Substitutions in a minibinder against a rosid CBM-cenC domain-containing protein

Target sequence: MIKNPELNEGLIGWSTFGNTVIEHRNESDGNKFVVAGKRNHFQDSVSQKAYLENDKLYTFSAWVQVSEEKALVRAVFRTVTGLKRAAETVAESKCWSMLKGGLTVDASGPAELFFETDNTSVEVWVDSVSLQPFTQEEWMSHHVESIEKVSHSTRTGNIYNIERSEK

Starting binder sequence: NMSMEEVLERFLRVLASMPELVFSKSQIKELAKRLFNLYMRAMRQGRNPTEEEFRELMRRVAAGQ

Co-folded model of the target and the binder:
């Protein structure tokens, strides 16, 4: 669970990773986000601490931008057993790009989200960060119906016998 | 790394390509459970699940294994 994921509460919940300056910004439409600037290392970025459990499947997403041109941006978690990449994308200037991916950890414990961008000359902008845990039970409740529908369709793949109403 | 949605979409595509396999309601639940465990294991190994792993999973469940 990410605190202040939309940055509507200033920088509450957000801190620095490495040597960088983070700041809160507004777009003209009222959208709010966090920026890591004055970066000297590819891992200098915004950060938030979390607690991750080894029996959970996590879905991660975030919106990212870089201040100039394009750069590869990775979302990474520092976990008790090492670094785990959650997502990556090529971020652009003047356009938000979505990071999206799955995440698991080898051992339960504290973790730290941060972002990697090889070009240290750019700012990294971050918004709308989401980390959602799923148990096996929650996974099943989300997906059993979809699997059943496809299995039924393949089993009754003869269109004459299906009739449009018997689904 | 594939997202949850991408894993499900690929799994469903492979399932649709195997119309010879028939599943009971309890076997459908078993498919969902095993897909979760496969995804968890692959992620721990730093990789994505493969289509062949999906096929083998489906064959085993259909055979009661």
């Amino acid at each position: 669970m990410i605190k202040n994921p939309e940055l509507n509460e200033g920088l509450i919940g957000w801190s620095t990773f490495g040597n960088t300056v983070i700041e809160h910004r507004n777009e003209s439409d009222g959208n709010k986000f966090v920026v890591a600037g004055k970066r000297n290392h590819f891992q200098d970025s915004v950060s938030q601490k979390a607690y991750l459990e080894n029996d959970k499947l996590y879905t991660f997403s975030a919106w990212v931008q870089v201040s100039e041109e394009k750069a590869l941006v990775r979302a990474v978690f520092r976990t008790v057993t090492g670094l785990k990449r959650a997502a990556e994308t090529v971020a652009e200037s003047k356009c938000w790009s979505m990071l999206k991916g799955g995440l698991t950890v080898d051992a339960s414990g504290p973790a730290e989200l941060f972002f990697e961008t090889d070009n240290t000359s750019v700012e990294v902008w971050v918004d709308s960060v989401s980390l959602q845990p799923f148990t096996q039970e929650e996974w099943m409740s989300h997906h059993v119906e979809s699997i059943e529908k496809v299995s039924h369709s393949t089993r009754t793949g003869n269109i004459y016998n299906i009739e449009r109403s018997e689904k | 790394n594939m997202s949850m949605e991408e894993v499900l979409e690929r799994f469903l595509r492979v399932l649709a390509s195997m119309p010879e396999l028939v599943f009971s309601k309890s076997q459908i639940k078993e498919l969902a459970k095993r897909l979760f465990n496969l995804y968890m294991r692959a992620m721990r190994q730093g990789r994505n699940p493969t289509e062949e792993e999906f096929r083998e999973l489906m064959r085993r469940v259909a055979a009661g294994q």

The site on the target combines a helix, running through Q136, W139, M140, H143, I147 and V150 to R155, with neighbouring strands and loops that carry L57, T59, F134 and K100 to T104. Two helices of the 65-residue binder lie against it. All structures and binding changes here are a computational model's predictions, not observations. Each round alters the template, meaning the best design so far, and is compared with it.

Round 1. L8→I, in the binder's first helix, makes the modelled interaction stronger. Leucine touches only target H143, while isoleucine also reaches I147, one turn along the target helix. The side chain is equally large and nonpolar but branches closer to the backbone, which may suit this surface better. I8 enters the template.

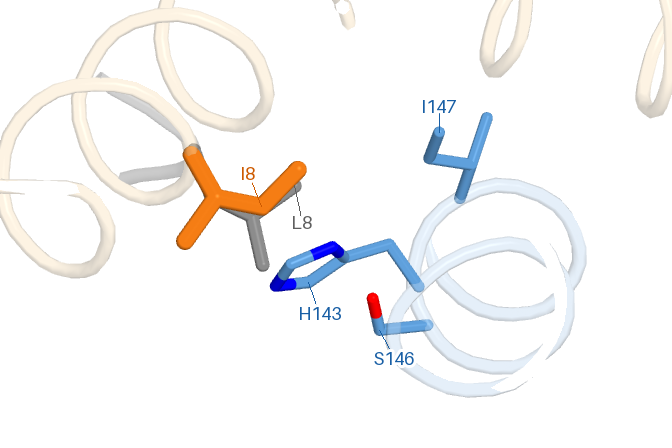
L8→I beside target H143, S146 and I147, with the old side chain in gray, the new one in orange and target residues in blue. Only one of the repeated predictions is pictured each time, with dashes for its possible hydrogen bonds; only those that persist from model to model count as bonds in the text.

Round 2. M4→Q and N48→D together strengthen the modelled interaction. In the first helix, M4 rests against target T59, F134, W139 and H143. Glutamine keeps the three ring contacts and adds hydrogen bonds to T59 and H143, and binder M43 gains a contact with target L57. Loop position 48 has no lasting target contact with either residue. The new hydrogen bonds are a plausible cause, although neither substitution is tested alone. Both are carried forward.

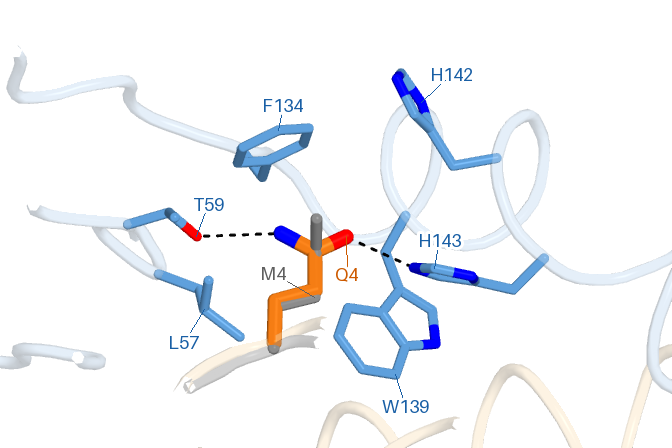
M4→Q among target T59, F134, W139 and H143.

Round 3. With Q4→L and M40→Y, the modelled interaction gets much weaker. Leucine still touches target T59, F134 and W139, but cannot hydrogen-bond through its side chain and loses H143 altogether. In the second helix, tyrosine keeps target T104 and bonds to the N54 backbone, while giving up methionine's contacts with D55, K56 and L57. Binder Y39 also parts from target W139, and binder M43 from L103. Either substitution could be responsible, and the template stays.

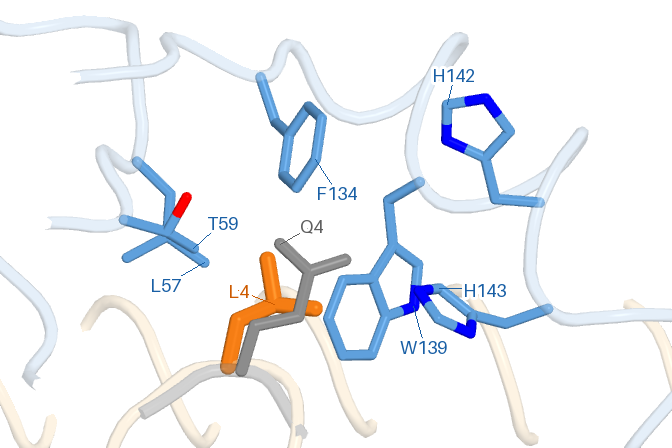
Q4→L with target T59, F134, W139 and H143.

Round 4. The pair L15→E and A16→L weakens the modelled interaction. Near the end of the first helix, L15 lies against target V150 and S151. Glutamate keeps V150 and hydrogen-bonds to the S151 backbone. Alanine 16 only grazes V150 and T154, whereas leucine makes firm contact with V150. Placing a charge beside nonpolar valine may cost more than these additions return, but the two effects cannot be separated. Neither is kept.

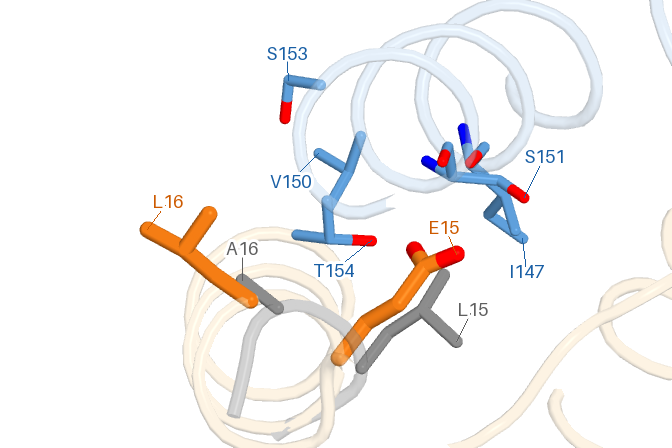
L15→E and A16→L near target V150, S151 and T154.

Round 5. K29→Q leaves the modelled interaction essentially unchanged. Both residues lean from the second helix onto target M140. That contact probably uses the hydrocarbon stem of the side chain, so lysine's charge appears dispensable. The template keeps K29.

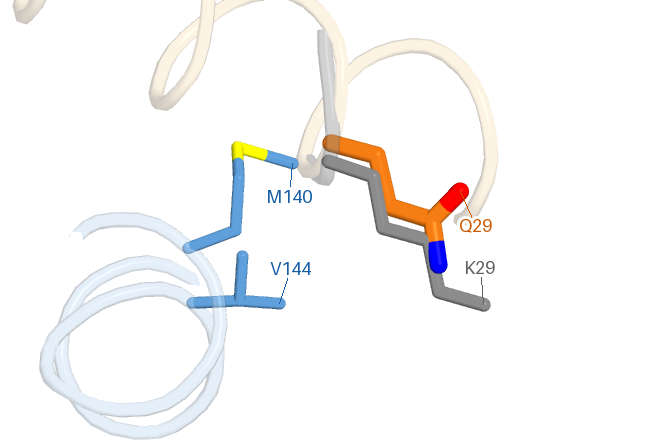
K29→Q next to target M140 and V144.

Round 6. F36→Y gives a weaker modelled interaction. This second-helix ring sits among target L57, T135, Q136 and W139. Tyrosine retains all four and adds hydrogen bonds to the backbone of F134 and Q136, while binder M43 loses target L57 and L103. The hydroxyl may be costly to bury or may nudge the helix out of place, so extra hydrogen bonds need not bring a gain. F36 remains.

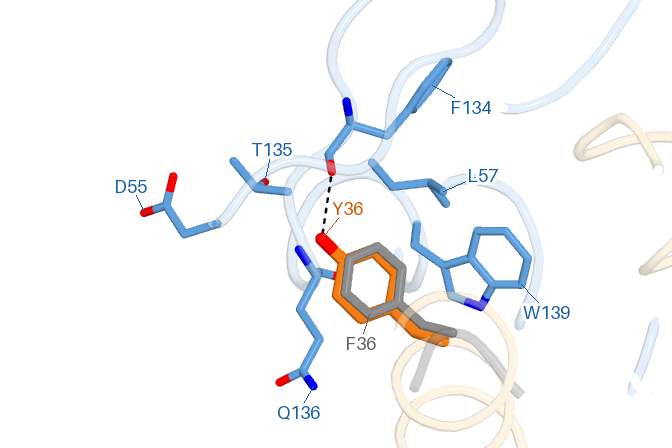
F36→Y among target L57, F134, T135, Q136 and W139.

Round 7. After F36→L, the modelled interaction is far weaker. Leucine holds target Q136 and W139 but no longer reaches L57 or T135. The losses spread along the binder helix: K33 leaves target M140, N37 loses its hydrogen bond to Q136, and M43 leaves L57. Together with the tyrosine result, this suggests a space that needs a full aromatic ring without a polar tip. The substitution is dropped.

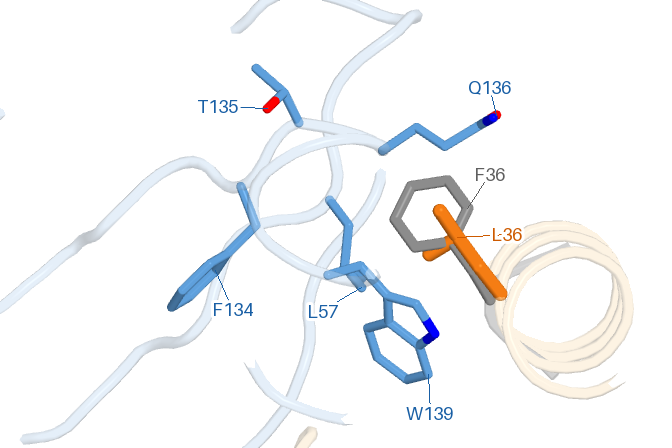
F36→L with target L57, T135, Q136 and W139.

Round 8. K29→R makes no appreciable difference to the modelled interaction. Arginine meets target M140 just as lysine and glutamine do. All three have a flexible stem, and the group at its end seems to matter little. The template is unchanged.

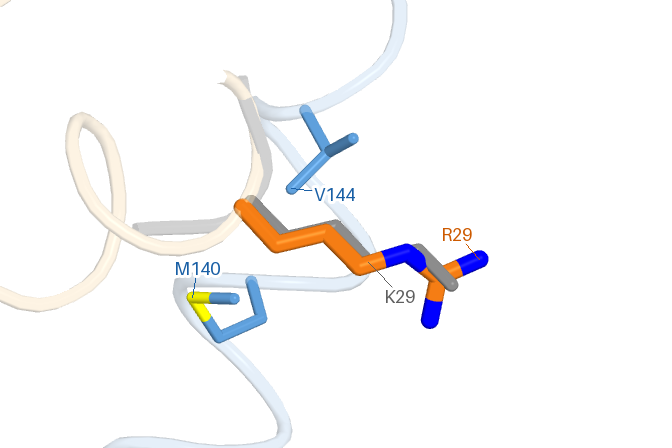
K29→R next to target M140 and V144.

Round 9. Returning to leucine with I8→L weakens the modelled interaction, in agreement with round 1. This time, however, leucine touches both target H143 and I147, just as isoleucine does. Simply reaching I147 therefore does not explain the preference, which may lie in finer details of shape. I8 stays.

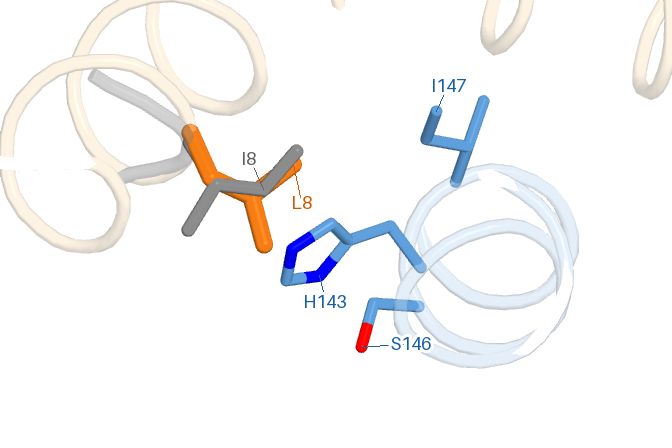
I8→L beside target H143, S146 and I147.

Round 10. The modelled interaction gets weaker with F11→L. Both side chains contact target I147 from the first helix, but the surroundings shift. Binder I8 trades target I147 for W139, L12 loses S146, and M2 loses its backbone hydrogen bond to G102. Binder A16 gains target T154, and the L15 backbone bonds to R155. The larger ring may help hold the helix in position along the site. F11 is retained.

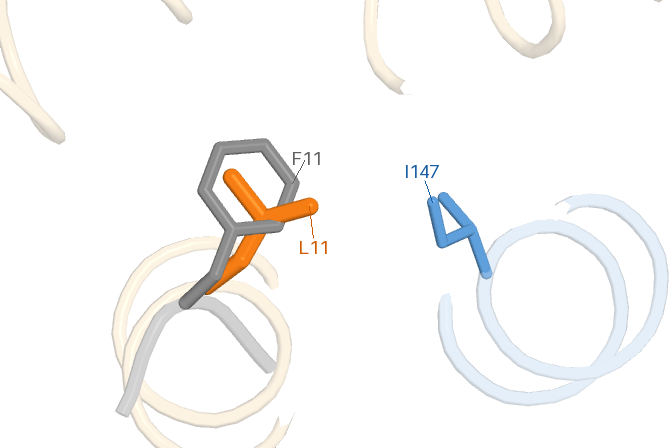
F11→L against target I147.

Round 11. E20→K leaves the modelled interaction about where it was. Neither residue at this binder loop position keeps a contact with the target, which likely explains why reversing the charge has so little effect. The template keeps E20.

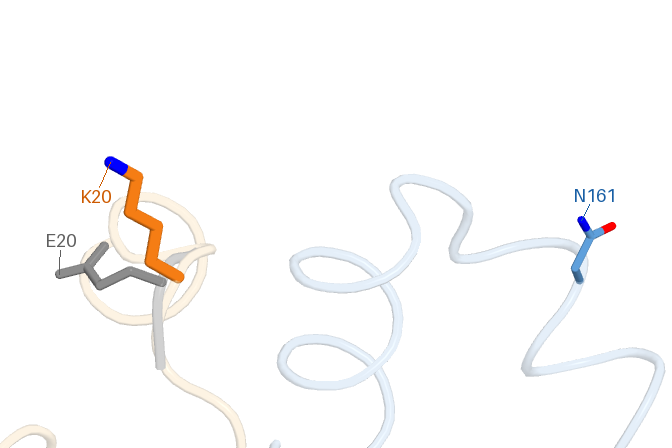
E20→K with target N161.

Round 12. Combining F11→N with L31→Y makes the modelled interaction much weaker. F11 and L31 converge on target I147, one from each binder helix. Tyrosine maintains that contact, but the small, polar asparagine has no stable target partner, and binder I8 moves from I147 to W139. Loss of nonpolar cover around I147 is a likely cause and fits round 10, though the bulkier tyrosine may contribute. Both are discarded.

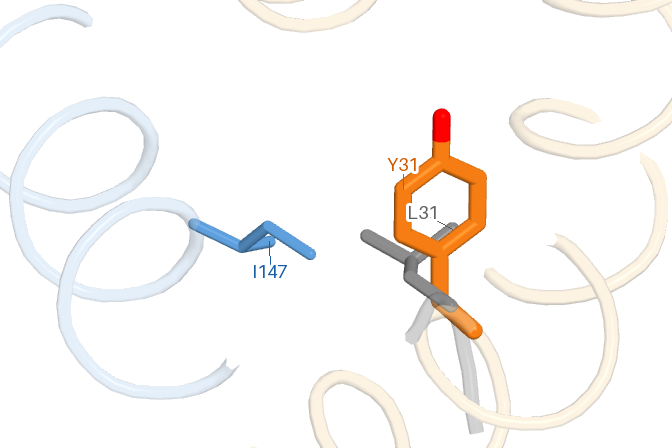
L31→Y against target I147.

Round 13. M43→L, late in the second helix, yields a stronger modelled interaction. Methionine touches target L57, G102, L103 and T104, and leucine keeps all but L57. The contacts alone do not account for the gain. A compact, less flexible side chain may settle against this stretch of the target at a lower cost in lost motion. L43 joins the template.

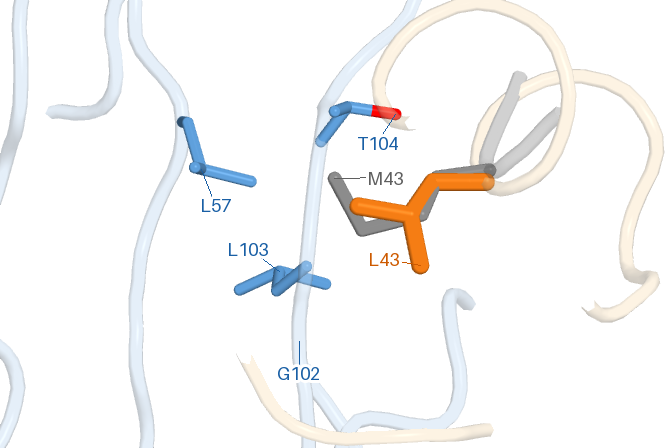
M43→L with target L57, G102, L103 and T104.

Round 14. With V22→G, the modelled interaction holds roughly steady. Valine in the binder loop rests against target R155, which glycine only brushes. Removing the side chain costs so little that this peripheral contact probably contributes little. V22 stays in place.

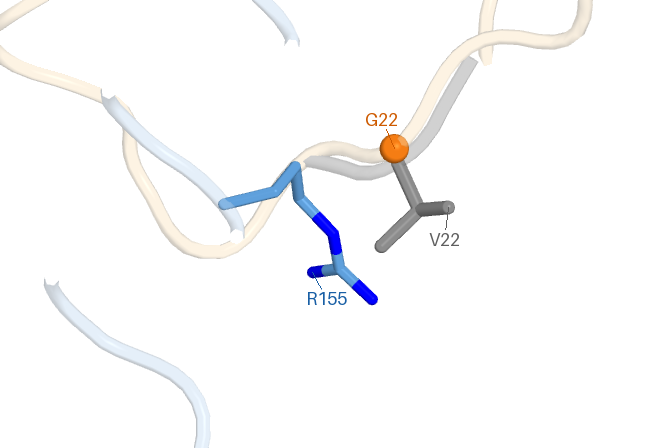
V22→G near target R155.

Round 15. M18→E together with I28→F weakens the modelled interaction. Loop position 18 makes no persistent target contact before or after. In the second helix, phenylalanine keeps isoleucine's contacts with target I147 and E148 and adds S151. Binder L15 gains target I147 and A32 gains M140, while V22 loses R155. The added contacts do not explain the decline. The ring may crowd the site, or glutamate may unsettle the loop, and neither is adopted.

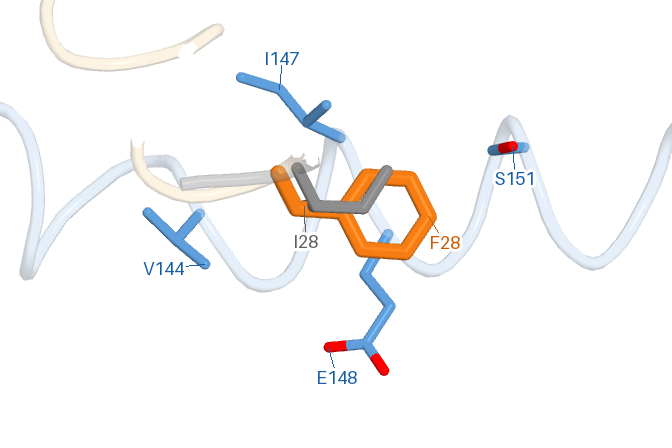
I28→F beside target I147, E148 and S151.

Round 16. Q4→T and P19→Q produce a weaker modelled interaction. Threonine touches target T59 and W139 but loses both of glutamine's hydrogen bonds, along with its contacts to F134 and H143. In the loop, Q19 only skims target T154, where proline sits firmly. Binder I8 shifts from target I147 to W139, A32 gains M140, and V22 loses R155. Threonine is plausibly too short to bridge T59 and H143, although the loop substitution may share the blame. The template stands.

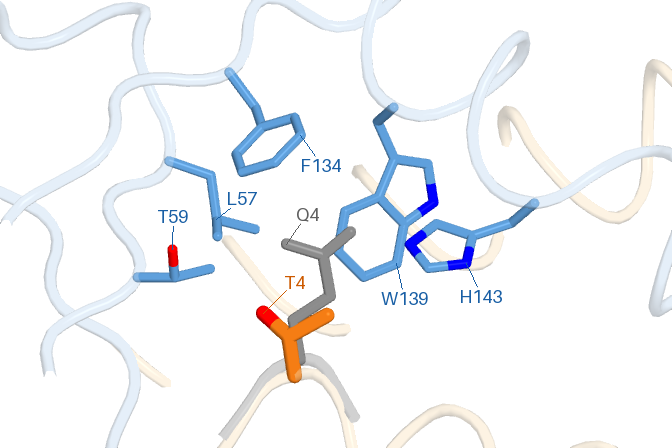
Q4→T among target T59, F134, W139 and H143.

Round 17. P19→V has little effect on the modelled interaction. Valine preserves the contact with target T154, so proline's ring seems unnecessary in this loop. Binder I8 again swaps target I147 for W139, here without a penalty, which cautions against blaming that shift for the earlier declines. P19 is kept.

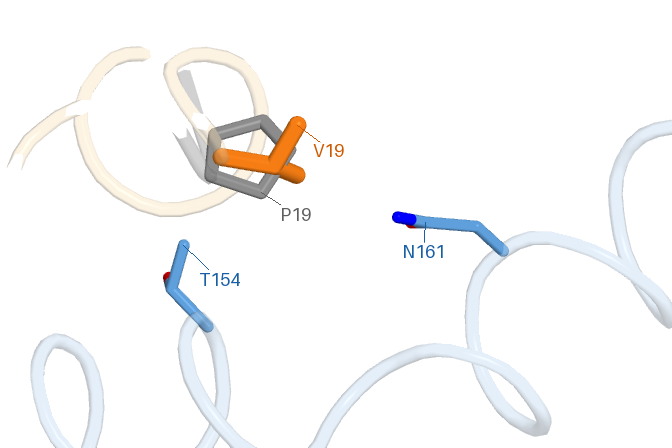
P19→V with target T154 and N161.

The best design is the template from round 13, carrying M4→Q, L8→I, M43→L and N48→D. Its modelled interaction is much stronger than that of the starting binder, and the interface is predicted with confidence.

Final binder sequence: NMSQEEVIERFLRVLASMPELVFSKSQIKELAKRLFNLYMRALRQGRDPTEEEFRELMRRVAAGQ

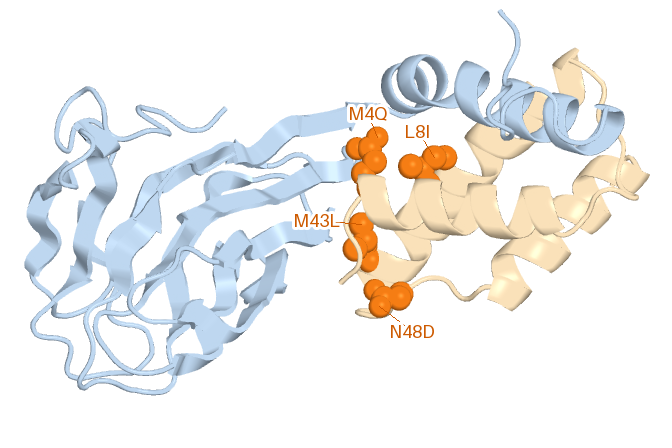
The whole final complex, with the target in pale blue, the binder in pale orange and side chains that differ from the start as orange spheres.

Against this target, the predictions favor a largely nonpolar binder face with a few well-placed polar groups. The clearest preferences are phenylalanine at binder position 36, between target L57 and W139, phenylalanine at 11 against I147, isoleucine at 8 beside H143 and I147, and leucine at 43 against G102 to T104. Glutamine at 4 appears to have the reach and polarity to bond with both T59 and H143, though it is only ever changed alongside another residue.

Binder L12, L15, I28 and L31 complete the cover around target I147 and V150, while L35, Y39 and M40 extend it over W139 and L57. Binder E5 forms a salt bridge with target K100, and N37 hydrogen-bonds to Q136. These residues persist in the best design, but none is tested alone. Positions 19, 20, 22 and 29 tolerate the single substitutions tried.

The predictions argue against shrinking either phenylalanine or adding a hydroxyl at 36. Less certainly, because the evidence comes from paired substitutions, they disfavor leucine or threonine at 4, a charge at 15, and aromatic rings at 28, 31 and 40. Additional contacts or hydrogen bonds do not by themselves make the modelled interaction stronger, and how well a side chain fits appears to matter more.